Nanobody interface review: a putative Se/S carrier protein-like target

The target was a putative Se/S carrier protein-like domain-containing protein from Peptococcaceae: MPEQYGYIVFPSTHEAIRTEKLLQKHGAVFTIVPTPRSITTSCGISVRFNPSEEKIFKQLLEDYEVQTDGIYLLPKNR

The starting nanobody was: QVQLQESGGGLVQAGGSLRLSCAASGTIVSNNPTGWYRQAPGKERELVAGIFRKGFTVYADSVKGRFTISRDNAKNTVYLQMNSLKPEDTAVYYCAVDVVLSRRGADYDTYWGQGTQVTVSS

The two are predicted to dock like this:
């Protein structure tokens, strides 16, 4: 069993905040966290989610044309 | 101009069924994420079911297995089939369309219908 979290990272804080509201609206299960140090990005906050639910997050990101700096899978001890 | 018209609400006995419809002008339902929401007295409005542009659907846990969202793109209409209704499903039901503002990332305008009352008696 993978012991990982998924992380969505953003090019700006405004994009992260708008995405948080979108996810809340759709009842998605996530946590706002500081971006892990291993990920190079200009925005210091990220969306953390359970990888088993990745499909729902990808569908939301696609439908709402959300701009991201990527989705990363990292060990839970981060 | 965006116009959404809900219909199909009413009074129904517990265990019964209702089908809600939301007709929209133009192609707004076929081209945008669309959903059904409900609001009971004294509670916040909550998403009941959503349908994405490519047909993927999501449901609130409280209605999963009992409610089905569907869309007829030719009629620019979205439906909510509600089966095995319970008194706790009593609420005003609203359809809503999120019109995505391209190139602005996670930015959209939400357009709401007027709402239709669903009352489930025991």
């Amino acid at each position: 069993m993978p012991e990982q979290y998924g992380y969505i990272v953003f090019p700006s804080t405004h994009e992260a905040i708008r995405t948080e509201k979108l996810l809340q609206k759709h009842g998605a299960v996530f946590t706002i966290v500081p971006t892990p140090r291993s990920i190079t990005t200009s925005c210091g906050i990220s969306v953390r989610f359970n990888p088993s639910e990745e499909k729902i997050f990808k569908q939301l990101l696609e439908d709402y044309e959300v701009q991201t700096d990527g989705i990363y899978l990292l060990p839970k001890n981060r | 101009q965006v116009q959404l018209q809900e219909s199909g609400g009413g009074l129904v006995q517990a265990g019964g069924s209702l089908r809600l419809s939301c007709a929209a002008s133009g192609t707004i339902v076929s081209n945008n994420p669309t959903g059904w929401y409900r609001q009971a007295p004294g509670k916040e409005r909550e998403l009941v079911a959503g349908i994405f542009r490519k047909g993927f659907t999501v449901y609130a846990d409280s209605v999963k297995g009992r409610f089905t969202i569907s869309r007829d793109n030719a009629k620019n209409t979205v439906y909510l089939q509600m089966n095995s209704l319970k008194p706790e499903d009593t609420a005003v039901y609203y359809c809503a369309v999120d019109v995505v503002l391209s190139r602005r990332g996670a930015d959209y305008d939400t357009y709401w219908g007027q709402g239709t009352q669903v009352t489930v008696s025991s």

The site was largely helical, with target Arg18, Leu22, Lys25 and His26 along one stretch and Ile56 to Glu65 along another. The binder's CDR2 lay around target Gln59 and Asp63, and its CDR3 around Arg18, Lys25 and Tyr64. Numbering is sequential along each chain. All structures and binding effects here were computed, not measured.

Variant 1. Swapping binder Phe52 to Glu, Val100 to Ala and Tyr108 to Ser sharply reduced predicted binding. No reliable pose emerged. Phe52 had rested against target His26, Gln59, Leu60 and Asp63, and the other two against Tyr64, so the combined loss of nonpolar surface was a likely cause.

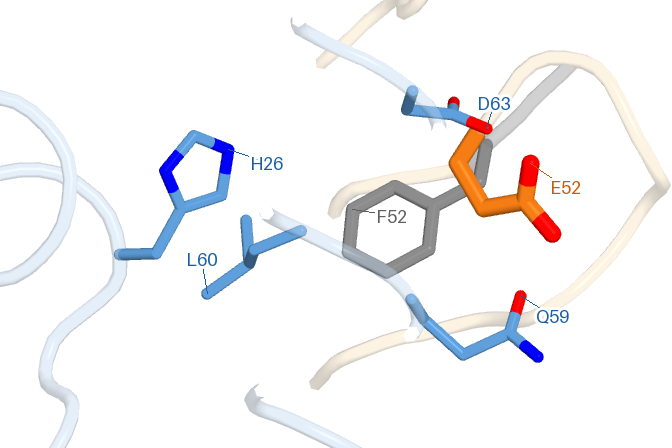
Phe52 to Glu on the earlier pose near target His26 and Leu60, with the old side chain gray, the new orange and target residues blue. Each close-up shows one of several predicted models, with close polar atoms joined by dashes; the text counts only contacts that most of the models share.

Variant 2. With Pro33 to Ile, Asp98 to Gln and Ala106 to Met, the modelled interface deteriorated. The binder shifted toward target Glu53, giving up Asp98's salt bridge to target Lys25 and the contacts all three residues had made with Tyr64. Met106 only grazed target Val29 and Thr31.

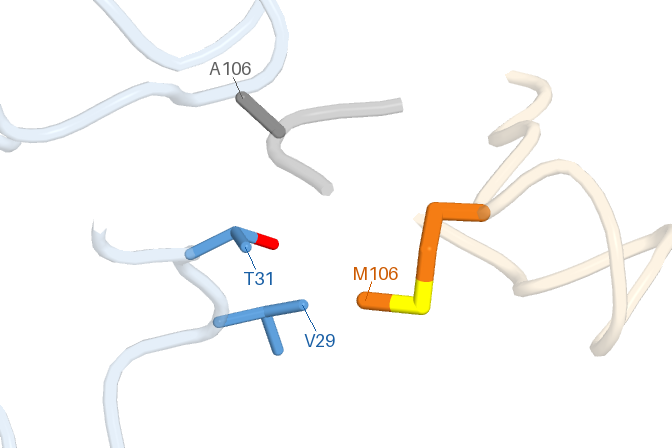
Ala106 to Met near target Val29 and Thr31, with the old binder laid onto the new pose.

Variant 3. Pro33 to Ser, Phe52 to Asn and Arg104 to Phe were together predicted to be very harmful. The binder could not be placed with confidence. Removing a positive charge near target Arg18 apparently did not offset putting small polar groups where Pro33 had met target Tyr64 and Phe52 had met Leu60.

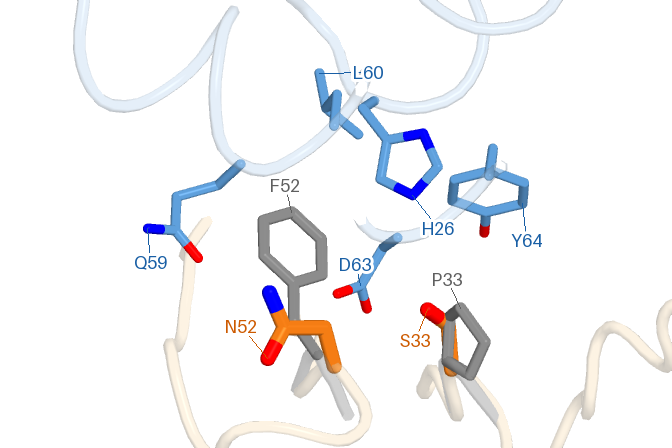
Phe52 to Asn and Pro33 to Ser on the earlier pose, near target Leu60 and Tyr64.

Variant 4. Asn31 to Lys, Phe52 to Leu and Phe56 to Ala improved predicted binding, making this the current lead. Leu52 still lay against target Gln59 and Leu60, Ala56 traded aromatic packing for a backbone hydrogen bond to Gln59, and Lys31 made no lasting contact. Binder Tyr108 gained a hydrogen bond to target Lys25 but left Leu22, and Arg53 lost its salt bridge to target Glu65. Smaller side chains may have seated CDR2 better.

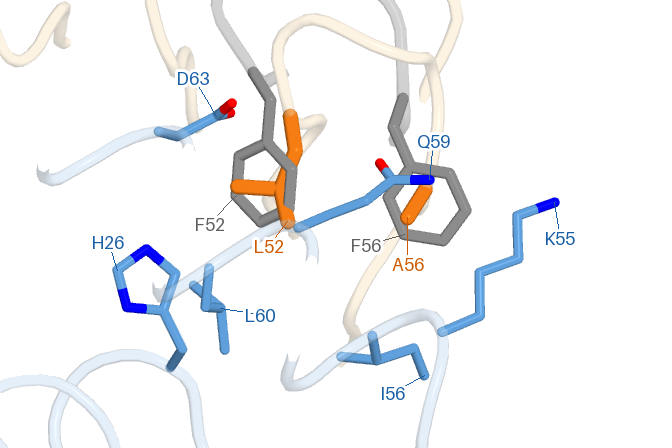
Phe52 to Leu and Phe56 to Ala beside target Ile56, Gln59 and Leu60.

Variant 5. The modelled interface deteriorated badly with Pro33 to Val, Arg103 to His and Thr110 to Asp. There was no dependable pose. Arg103 and Thr110 had only brushed the target, so losing the rigid proline beside target Asp63 and Tyr64 was a plausible but unisolated cause.

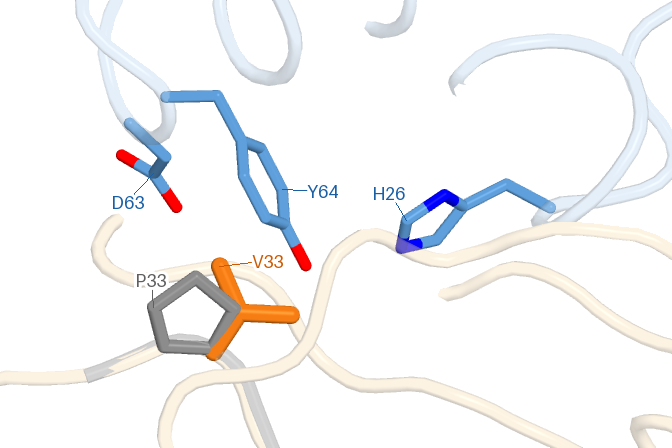
Pro33 to Val on the earlier pose, near target Asp63 and Tyr64.

Variant 6. A design carrying Ala56 to His, Asp98 to Met and Gly105 to Tyr was predicted to bind more weakly. The pose changed: His56 met target His26 and Tyr64, and the backbone at binder position 105 bonded to target Tyr5 instead of Arg18. Uncharged Met98 could not keep the salt bridge to target Lys25 and lay against Glu53.

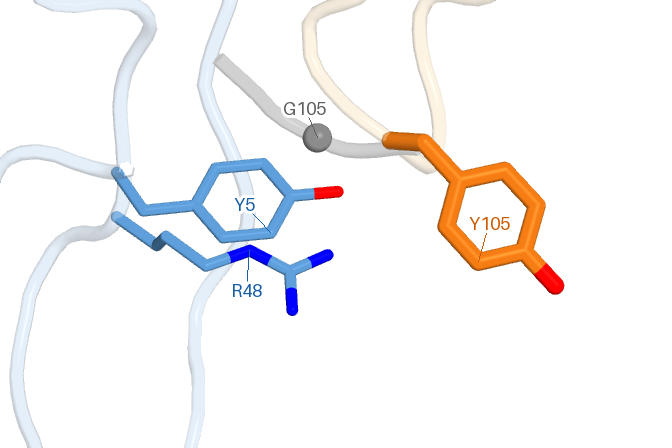
Gly105 to Tyr near target Tyr5 and Arg48, with the old binder laid onto the new pose.

Variant 7. Predicted binding fell steeply after Leu52 to Arg, Asp98 to Lys and Gly105 to Ala. No convincing pose was found. In the lead's arrangement, Lys98 would have faced the like charge of target Lys25, and Arg52 would have brought a charge against nonpolar target Leu60.

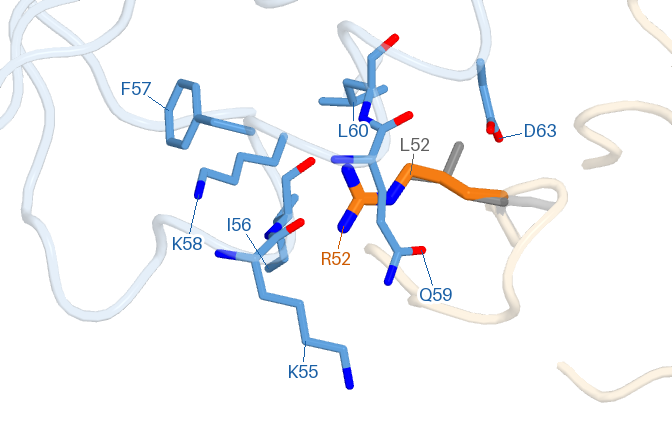
Leu52 to Arg on the earlier pose, near target Gln59 and Leu60.

Variant 8. Lys54 to Asp, Arg104 to Trp and Ala106 to Ser were predicted to be strongly harmful as a set. The binder's placement became uncertain. Lys54 had paired with target Glu62, which aspartate would probably repel. The other swaps may have disturbed the loop whose backbone had bonded to target Arg18.

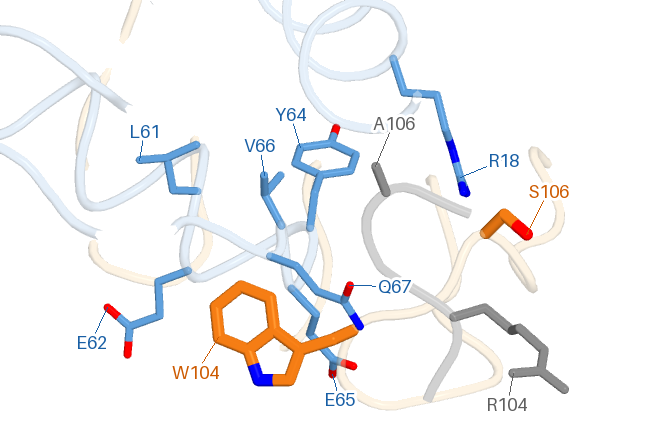
Ala106 to Ser and Arg104 to Trp on the earlier pose, near target Arg18 and Glu65.

Variant 9. Combining Leu52 to Tyr, Lys54 to Tyr, Val58 to Ile and Asp98 to Val greatly reduced predicted binding. No trustworthy pose remained, perhaps because the salt-bridge partners of target Glu62 and Lys25 were removed at once.

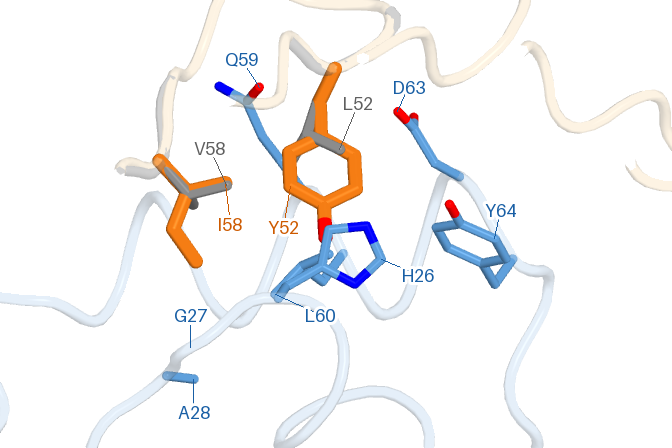
Leu52 to Tyr and Val58 to Ile on the earlier pose, near target His26 and Leu60.

Variant 10. With Leu52 to Val, Lys54 to Arg and Arg104 to Asp, the nanobody was predicted to bind much more weakly. Val52 and Arg54 kept their predecessors' partners, but Asp104 lost the backbone hydrogen bond to target Arg18, and Arg53 stopped packing against target Asp63. These modest changes did not fully explain so large a drop.

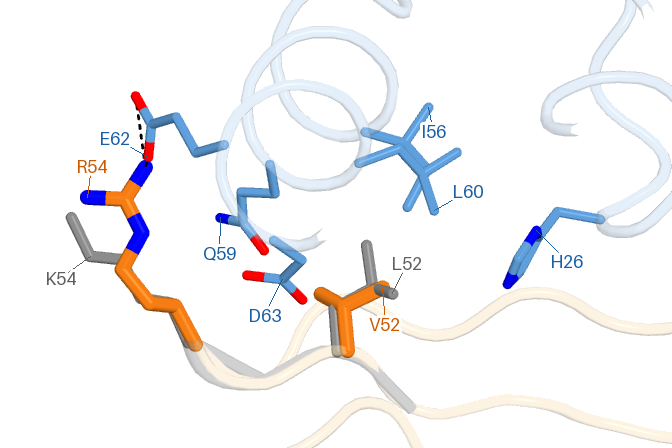
Leu52 to Val and Lys54 to Arg beside target Gln59, Leu60 and Glu62.

Variant 11. The modelled interface improved with Lys54 to Arg, Val58 to Leu, Leu101 to Asp and Ala106 to Gly, and all four entered the current lead. Where Ala106 had made only glancing contacts, Gly106 formed a backbone hydrogen bond to target Arg18, possibly helped by glycine's flexibility. Leu58 stayed against target His26 and Ile56, Arg54 lay on Gln59 without the Glu62 salt bridge, and Asp101 had no steady partner. Binder Tyr108 regained target Leu22 but lost its bond to Lys25.

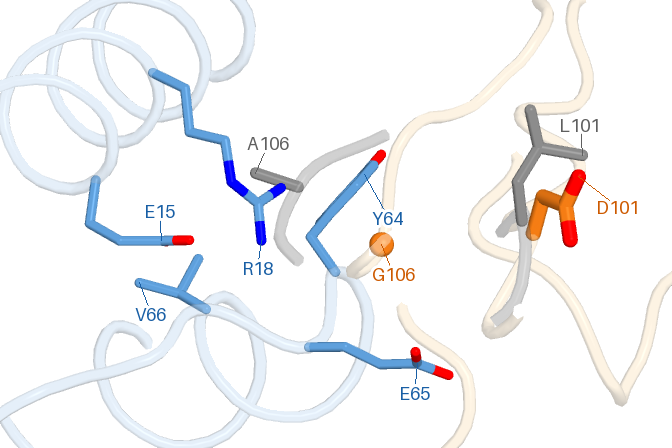
Ala106 to Gly and Leu101 to Asp, with target Arg18, Tyr64 and Glu65.

Variant 12. Thr34 to Met, Val99 to Ile and Ser102 to Pro left predicted binding essentially unchanged, and the current lead stayed. Binder positions 34 and 99 had no stable target contact before or after. Losing Ser102's hydrogen bond to target Glu65 and Tyr108's packing against Leu22 appeared tolerable.

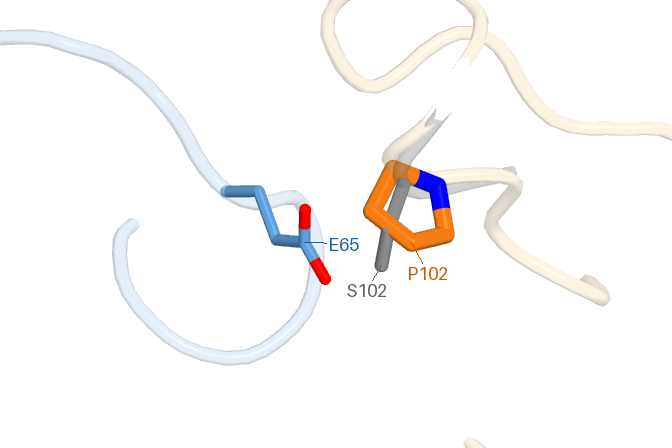
Ser102 to Pro beside target Glu65.

Variant 13. Asn32 to His, Val99 to Ile and Asp107 to Glu were jointly predicted to be helpful and passed into the current lead. None of the new side chains steadily touched the target, although binder Leu58 gained contact with target Ala28. The contacts offered little explanation for the gain.

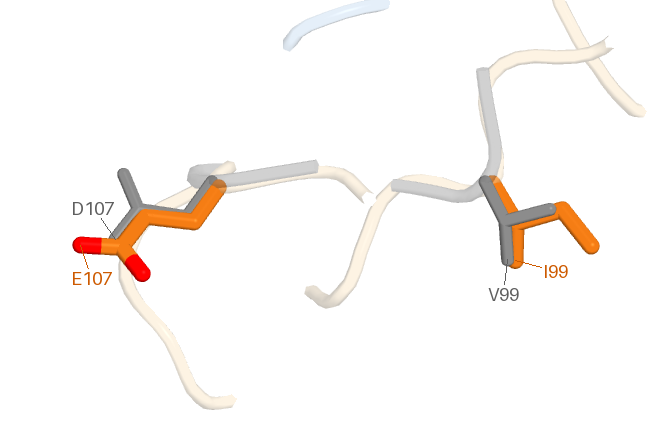
Asp107 to Glu and Val99 to Ile, with no target residue near enough to draw.

Variant 14. After Arg53 to Lys, Arg54 to Leu, Leu58 to Asn and Val100 to Tyr, the modelled interface deteriorated markedly. In the current lead, Arg53 and Arg54 had formed salt bridges to target Asp63 and Glu62, and both disappeared. Asn58 exchanged leucine's packing for a hydrogen bond to the backbone of target His26. Tyr100 kept valine's partners, but CDR3 lost hydrogen bonds to target Glu65 and Arg18.

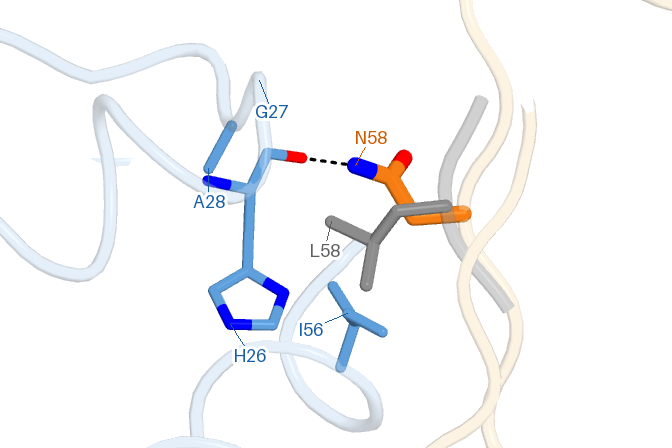
Leu58 to Asn beside target His26, Ala28 and Ile56.

Variant 15. Reverting Arg54 to Lys, Ala56 to Phe and Gly106 to Ala reduced predicted binding substantially. Lys54 still paired with target Glu62, and Phe56 covered target Lys55, Ile56 and Gln59. However, the backbone hydrogen bonds from binder positions 56 and 106 to target Gln59 and Arg18 were gone, suggesting that they mattered more than the added packing.

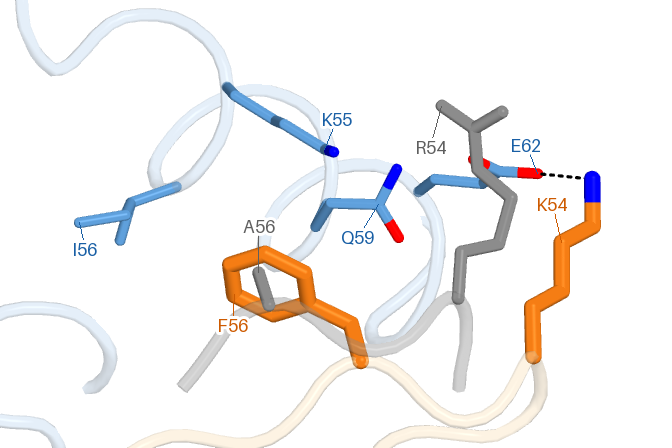
Ala56 to Phe and Arg54 to Lys beside target Ile56, Gln59 and Glu62.

Variant 16. Leu58 to Ser, Gly106 to Pro and Tyr108 to Asn gave a design predicted to bind far more weakly. Ser58 barely reached target His26 and Ile56, while Asn108 kept Tyr64 but lost Leu22 and Lys25. Pro106 leaned on target Arg18, yet the backbone bonds to it from binder positions 105 and 106 vanished, perhaps because proline constrained the loop.

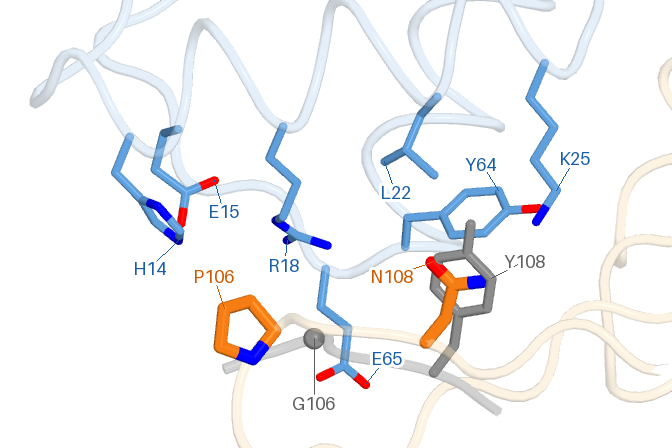
Gly106 to Pro and Tyr108 to Asn beside target Arg18, Leu22, Lys25 and Tyr64.

The best design was variant 13, which included the swaps from variants 4 and 11. Its interface was modelled with confidence, and it was predicted to bind much more tightly than the start: QVQLQESGGGLVQAGGSLRLSCAASGTIVSKHPTGWYRQAPGKERELVAGILRRGATLYADSVKGRFTISRDNAKNTVYLQMNSLKPEDTAVYYCAVDIVDSRRGGEYDTYWGQGTQVTVSS

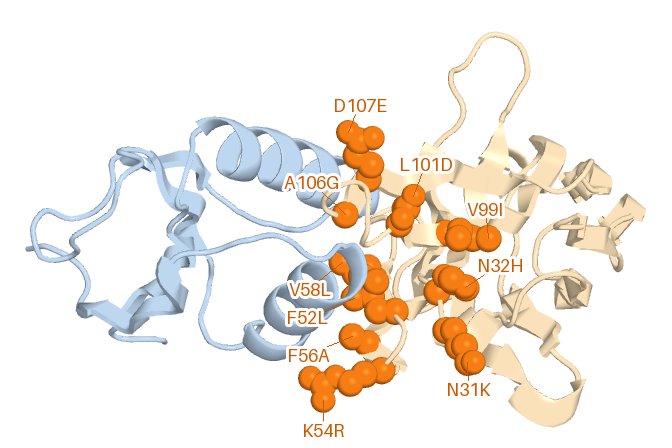
The final complex, with the target pale blue, the binder pale orange and side chains that differ from the start as orange spheres.

The predictions favored a binder that surrounded target Tyr64 with Pro33, Asp98, Val100 and Tyr108. They also favored complementary charges: an acid at binder position 98 for target Lys25, and arginines at 53 and 54 for Asp63 and Glu62. Leucines at binder positions 52 and 58 suited the surface around target Leu60, His26 and Ile56. Small residues suited the backbone contacts, with Ala56 at target Gln59 and Gly105 and Gly106 at Arg18.

The predictions disfavored variants that replaced binder Pro33 or Asp98, put polar residues at 52 or 58, shrank Tyr108, added acid at 54 or 104, or enlarged 56, 105 or 106. Every variant combined several swaps, so these preferences for individual positions remain inferences.